# Designing a nanobody against a BrnT family toxin

The surface this nanobody covers combines a largely hydrophobic helical stretch, the edge of the target's first strand, and an acidic loop flanked by nonpolar side chains. The target is a BrnT family toxin from Rhodobacterales. All structures and binding effects here, however plausible, are computed rather than measured.

Target sequence: MRFSWDEAKREAVLAKHGIDFVDILPMFAGRLLVIPSHRDEPRWLAIGMVDGLEYAVVFTRRGDELRLISARRAKRNERRHYHAHEP

Starting nanobody: EVQLVESGGGLVQAGGSLRLSCAASGSSTLFPYLRWYRQAPGKQRELVASIFGDSIIYYVDSVKGRFTISRDNAENTLYLQMNSLKPEDTAVYYCWDRESYNDPNDYWGQGTQVTVSS

Predicted structure:
Amino acid sequence: MRFSWDEAKREAVLAKHGIDFVDILPMFAGRLLVIPSHRDEPRWLAIGMVDGLEYAVVFTRRGDELRLISARRAKRNERRHYHAHEP
Amino acid sequence: EVQLVESGGGLVQAGGSLRLSCAASGSSTLFPYLRWYRQAPGKQRELVASIFGDSIIYYVDSVKGRFTISRDNAENTLYLQMNSLKPEDTAVYYCWDRESYNDPNDYWGQGTQVTVSS
């Protein structure tokens, strides 16, 4: 699985949330809760885990790559939904 | 202690190829968070490629389609296959390893020189 992003956006997210896109990519190796992020655009919100912490990532698909748009820590209700639907 | 050792650098003409290797010394095993960085003279160290496990992969735009990152769990070795090399790829290449995202300890190799002549 391959990824891309806008470098300026990566820097902005890192400054705002303390999260570097490259550091949270491993969440895509595990179970994801994926929901539509926008009614009018092909964007999705993925909830997943890296090292015991839950993250929320907005992404779109570009060819064979996932393009990351934003990242943050998952909110309390998002964490509850993620864990409530575990197999 | 984890000690990382890079090899495979050298002098190559533009358009050529090199394969870099990185292995953990002693009884250590490479951790899941693996990257290649490079530093050209007078520039800051920059990320080249990242791999988690053996399937979660990122490349900076300047090397996409030319470089391939991989790992071999049986050999406990990280690789960087560099094809279609350009003079702009000239740098010291460093391997980097981390046990977990929240671990404050990064492990760096000493670097291997890659020089691409026109």

Numbering runs sequentially along each chain, without an antibody scheme. Mutated residues always belong to the binder, and the partners they touch belong to the target. Each round starts from, and is compared with, the best design so far.

## Round 1

Problem: In CDR2, Ile56 nestles against target Phe3, Leu25, Phe28 and Ala29, while Ile57 hydrogen-bonds to Met1, backbone to backbone. CDR3's Ser100 grazes Asp51. What does Ile56→Val + Ile57→Gly + Ser100→Ala do?

Solution: Predicted binding is greatly reduced, and no reliable pose emerges. Valine may underfill the hydrophobic patch, and flexible glycine may loosen the strand pairing.

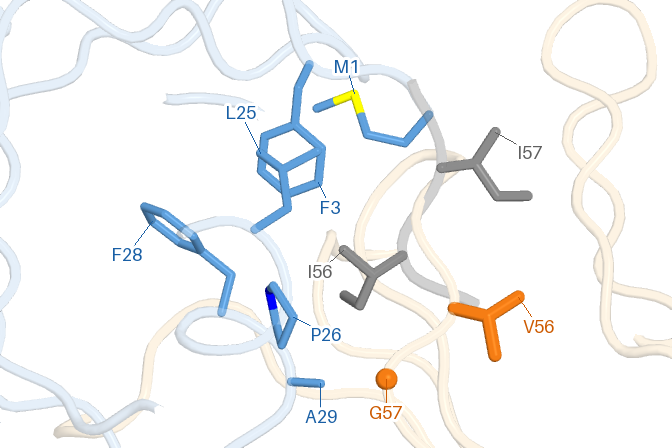
Ile56→Val + Ile57→Gly (old side chains gray, new orange) near target Met1, Phe3 and Leu25 (blue). In every panel, a dashed line is a polar contact in that particular model; a bond that most other predictions lack is treated as absent in the text.

## Round 2

Problem: Ile56 covers that nonpolar patch. CDR3's Tyr101 touches target Asp23, Ile24, Val50 and Tyr55, and its backbone bonds to Asp51. How does Ile56→Glu + Tyr101→Trp fare?

Solution: The modelled interaction gets far weaker, with placement uncertain. Burying glutamate's charge among hydrophobic residues is probably costly, and tryptophan may be too bulky.

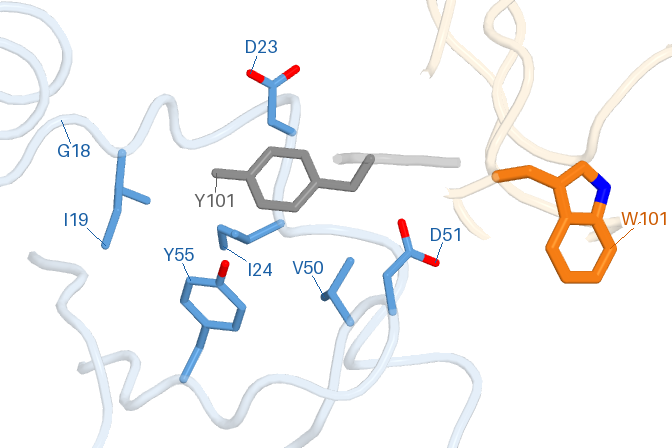
Tyr101→Trp, overlaid on the earlier pose, near target Asp23, Val50 and Tyr55.

## Round 3

Problem: In CDR2, Ser50 brushes target Val22 and Tyr58 rests on Trp5. In CDR3, Tyr101 and Asn102 both bond to Asp51 through their backbones, and Asn102 touches Leu53. What follows from Ser50→Pro + Tyr58→Val + Tyr101→Lys + Asn102→Met?

Solution: This is a much poorer predicted binder, lacking a dependable pose. Two aromatic rings disappear and proline may distort a strand, so the cause is ambiguous.

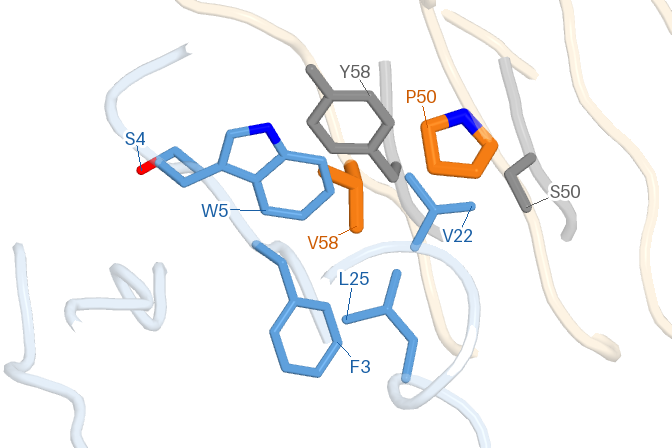
Tyr58→Val + Ser50→Pro near target Trp5 and Val22.

## Round 4

Problem: CDR1's Tyr33 lies on target Pro26 and hydrogen-bonds to Asp51. Arg35 touches Val22 and forms a salt bridge with Asp23. What about Tyr33→Asn + Arg35→Tyr?

Solution: The pair is predicted to destabilize the complex severely, leaving its geometry unresolved. Asparagine likely covers proline poorly, and tyrosine cannot form the salt bridge.

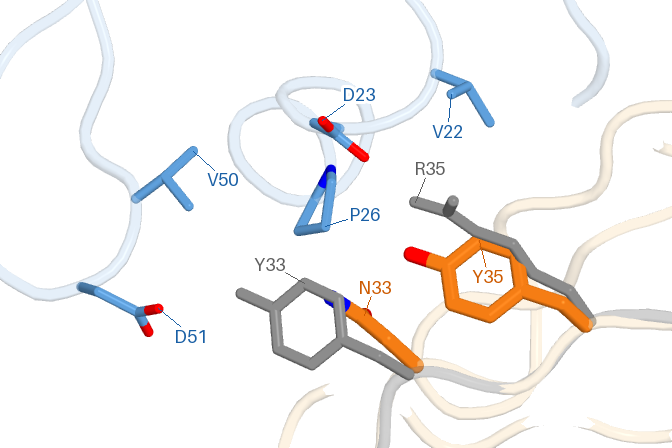
Tyr33→Asn + Arg35→Tyr, overlaid on the earlier pose, near target Asp23 and Pro26.

## Round 5

Problem: Ile57 pairs with target Met1, CDR2's Tyr59 skims Arg2, and Asn102 contacts Asp51 and Leu53. What happens with Ile57→Leu + Tyr59→Arg + Asn102→Pro?

Solution: Predicted binding is sharply reduced, with no trustworthy arrangement. Proline lacks a backbone hydrogen to donate, and the new arginine may repel target Arg2.

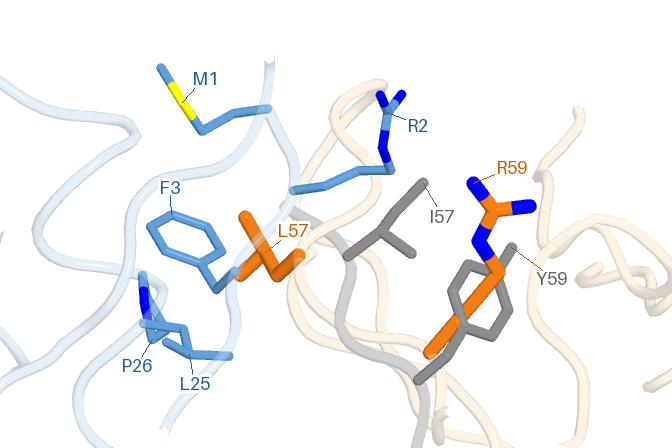
Ile57→Leu + Tyr59→Arg near target Met1 and Arg2.

## Round 6

Problem: Arg35 pairs with target Asp23, and Ile56 sits among Phe3, Leu25, Phe28 and Ala29. What is the effect of Arg35→Asn + Ile56→Lys?

Solution: The modelled interaction weakens drastically, and docking is uncertain. Removing a salt bridge and putting charge into a greasy patch could each be responsible.

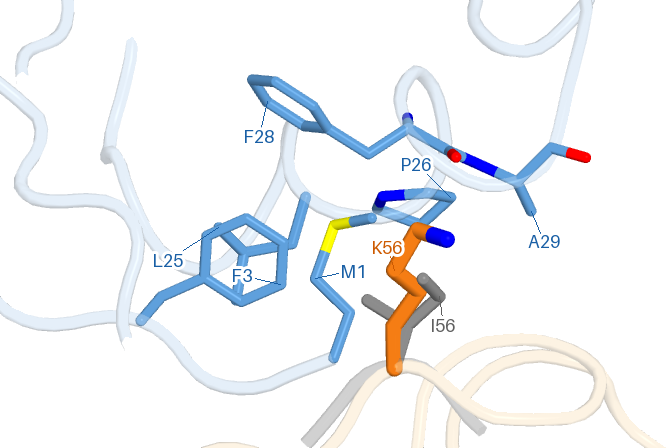
Ile56→Lys, overlaid on the earlier pose, near target Phe3, Leu25 and Phe28.

## Round 7

Problem: Arg35 meets target Val22 and Asp23, while Tyr101 spans Asp23, Ile24, Val50 and Tyr55. Where does Arg35→Lys + Tyr101→Ala lead?

Solution: It is predicted to impair binding heavily, and no convincing pose is found. Alanine probably leaves a gap, while lysine keeps the charge but may lack arginine's reach.

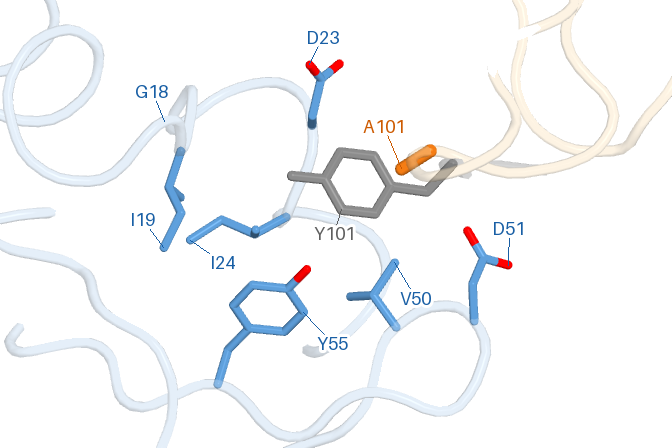
Tyr101→Ala near target Asp23, Val50 and Tyr55.

## Round 8

Problem: CDR2's Phe52 lies against target Pro26 and Ala29, and Asn102 contacts Asp51 and Leu53. What does Phe52→Tyr + Asn102→Arg do?

Solution: Predicted binding is improved, and both mutations carry forward. Tyr52 preserves the ring's contacts. Arg102 keeps its predecessor's and adds packing on Asp51 and a hydrogen bond to that residue's backbone, though binder Tyr101 leaves Tyr55. A long, positive side chain plausibly suits this acidic loop, but neither mutation is tested alone.

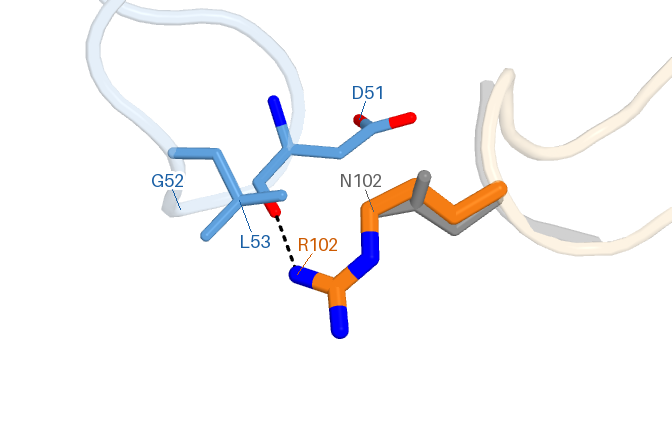
Asn102→Arg near target Asp51 and Leu53.

## Round 9

Problem: CDR1's Thr29 has no steady partner, CDR2's Ser55 pairs with target Met1's backbone, and Tyr58 rests on Trp5. How does Thr29→Arg + Ser55→Asn + Tyr58→His fare?

Solution: The modelled interaction gets stronger, so all three stay. His58 still touches Trp5 and adds a hydrogen bond to Phe3's backbone, which may help secure the strand edge. Asn55 retains the Met1 bond, Arg29 finds no steady partner, and binder Tyr101 regains Tyr55.

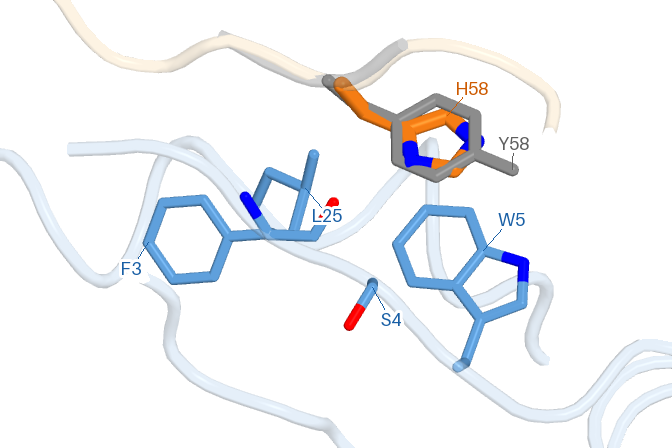
Tyr58→His near target Phe3 and Trp5.

## Round 10

Problem: Tyr33 covers target Pro26, and Arg35 contacts Val22 and Asp23. What comes of Tyr33→Asn + Arg35→Gln?

Solution: The result is a poorer predicted binder. Asn33 bonds to Val22's backbone and Gln35 touches Val22, but the Pro26 contact and salt bridge vanish. Binder Tyr101 also loses Val50, Tyr55 and its Asp51 bond, and binder Arg98 approaches the like-charged target Arg10. Small packing gains elsewhere apparently cannot compensate.

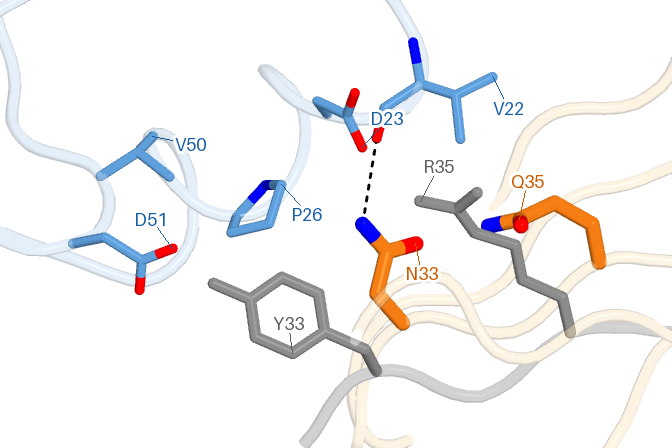
Tyr33→Asn + Arg35→Gln near target Val22, Asp23 and Pro26.

## Round 11

Problem: Tyr33 touches target Pro26, Ser100 grazes Asp51, Tyr101 contacts Asp23, Val50, Asp51 and Tyr55, and Arg102 engages Asp51 and Leu53. What about Tyr33→Val + Ser100→Met + Tyr101→Trp + Arg102→Gly?

Solution: Predicted binding is greatly reduced, without a credible pose. Glycine gives up arginine's side-chain contacts, and the other substitutions may fit badly too.

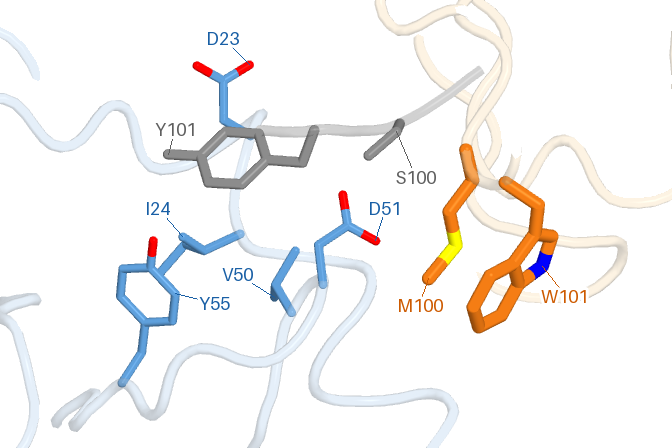
Tyr101→Trp + Ser100→Met, overlaid on the earlier pose, near target Val50, Asp51 and Tyr55.

## Round 12

Problem: Ser50 brushes target Val22 and Leu25, Tyr52 covers Pro26 and Ala29, and His58 contacts Phe3 and Trp5. What follows from Ser50→Tyr + Tyr52→Met + His58→Tyr?

Solution: These are predicted to destabilize the complex strongly, and its arrangement becomes unclear. Earlier designs accommodate Tyr58, so crowding at 50 or losing the ring at 52 seems likelier to blame.

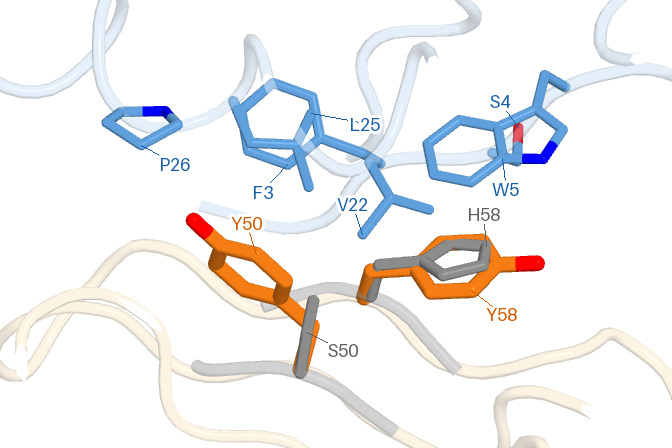
His58→Tyr + Ser50→Tyr near target Trp5, Val22 and Leu25.

## Round 13

Problem: Tyr52 lies on target Pro26 and Ala29, Asn55 pairs with Met1, and Ser100 skims Asp51. What does Tyr52→Arg + Asn55→Asp + Ser100→Gly do?

Solution: The modelled interaction gets much weaker, with no settled pose. Arginine may suit the nonpolar helix face poorly, and glycine could loosen CDR3.

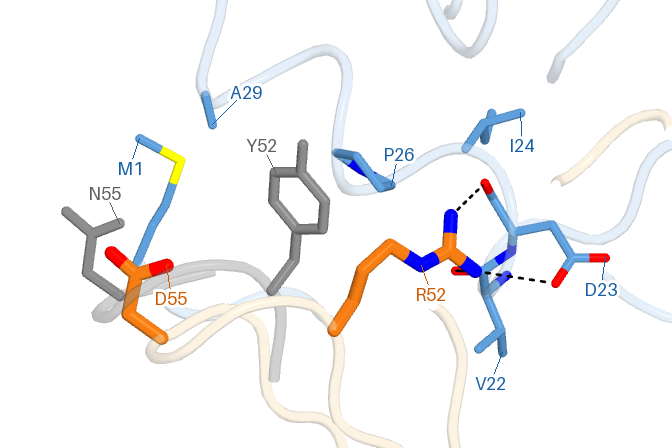
Tyr52→Arg + Asn55→Asp near target Met1, Pro26 and Ala29.

## Round 14

Problem: His58 bonds to target Phe3 and touches Trp5, while Tyr101 contacts Asp23, Val50, Asp51 and Tyr55. How does His58→Tyr + Tyr101→Ile fare?

Solution: Predicted binding is essentially unchanged, and neither mutation is kept. Tyr58 retains only Trp5, Ile101 keeps every partner except Tyr55, and binder Arg102 loses its backbone's bond to Asp51. The Phe3 bond and the ring at 101 therefore both look dispensable.

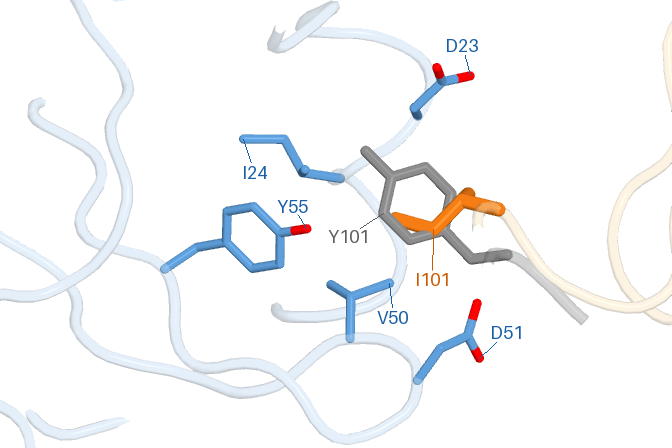
Tyr101→Ile near target Asp23, Val50 and Tyr55.

## Round 15

Problem: In CDR3, Arg98 grazes target Asp23, Glu99 and Asp106 lack steady partners, and Tyr101 contacts Asp23, Val50, Asp51 and Tyr55. What happens with Arg98→Lys + Glu99→Lys + Tyr101→Phe + Asp106→Glu?

Solution: The set is predicted to improve binding, and all four carry forward. Phe101 touches only Asp23 and Val50, and the other three have no steady partners, so contacts do not explain the gain. A more positive loop might complement the nearby target aspartates.

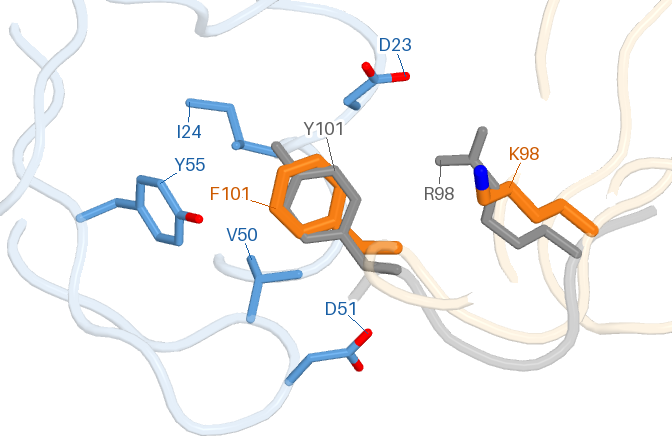
Tyr101→Phe + Arg98→Lys near target Asp23, Val50 and Asp51.

## Round 16

Problem: Ile56 covers target Phe3, Leu25, Phe28 and Ala29. Ile57 now pairs with the backbones of Met1 and Phe3 and touches Arg2. What about Ile56→Asp + Ile57→Gln?

Solution: A far poorer predicted binder results, and it cannot be placed reliably. As with glutamate and lysine, charge at 56 probably conflicts with the hydrophobic patch, though Gln57 may contribute.

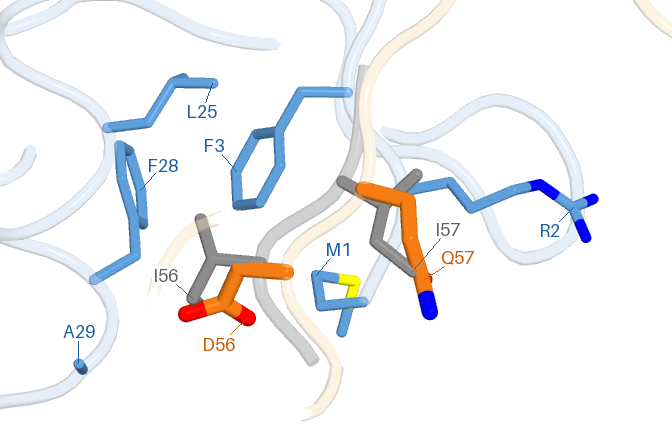
Ile56→Asp + Ile57→Gln, overlaid on the earlier pose, near target Met1, Phe3 and Leu25.

## Round 17

Problem: Tyr33 touches target Pro26, Ile57 lines Met1 through Phe3, His58 contacts Phe3 and Trp5, and Phe101 meets Asp23 and Val50. What does Tyr33→Trp + Ile57→Thr + His58→Phe + Phe101→Leu do?

Solution: Predicted binding is greatly reduced. Trp33 adds Asp23 and Val50, but Thr57 loses the strand pairing and Phe58 keeps only Trp5. Leu101 trades Val50 for a backbone bond to Asp51. Binder Ile56 loses Phe28, while Arg102 loses Leu53 and one Asp51 bond. The loosened strand edge may outweigh tryptophan's extra packing.

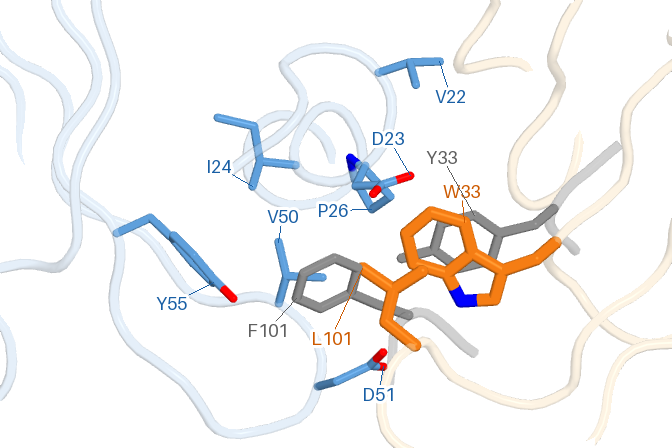
Phe101→Leu + Tyr33→Trp near target Asp23, Pro26 and Val50.

## What this target wants

The best design overall comes from round 15 and includes the mutations of rounds 8 and 9. It is a far better predicted binder than the start, with a confidently modelled interface.

Final nanobody: EVQLVESGGGLVQAGGSLRLSCAASGSSRLFPYLRWYRQAPGKQRELVASIYGDNIIHYVDSVKGRFTISRDNAENTLYLQMNSLKPEDTAVYYCWDKKSFRDPNEYWGQGTQVTVSS

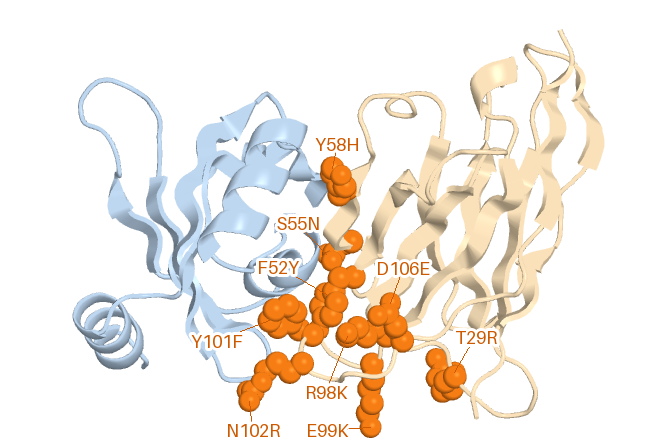
The final complex, with target pale blue, binder pale orange, and side chains that differ from the start as orange spheres.

Because mutations always come in groups, individual preferences remain inferences. Along the target's first strand, the predictions favor backbone pairing through binder positions 55 and 57, with isoleucine at 57 and histidine or tyrosine at 58 against target Trp5. On the helical face, they favor binder Ile56 in the hydrophobic patch, aromatic rings at 33 and 52 over target Pro26, and binder Arg35 opposite target Asp23. Binder Lys64 keeps a salt bridge to target Glu65 but is never varied.

Near the acidic loop, the predictions favor phenylalanine at binder position 101 against target Val50, with tyrosine or isoleucine tolerated, and arginine at 102 beside target Asp51. They disfavor designs that put charge at 56, replace Arg35 or Ile57, remove the rings at 33 or 52, place proline or bulk at 50, or use alanine or tryptophan at 101.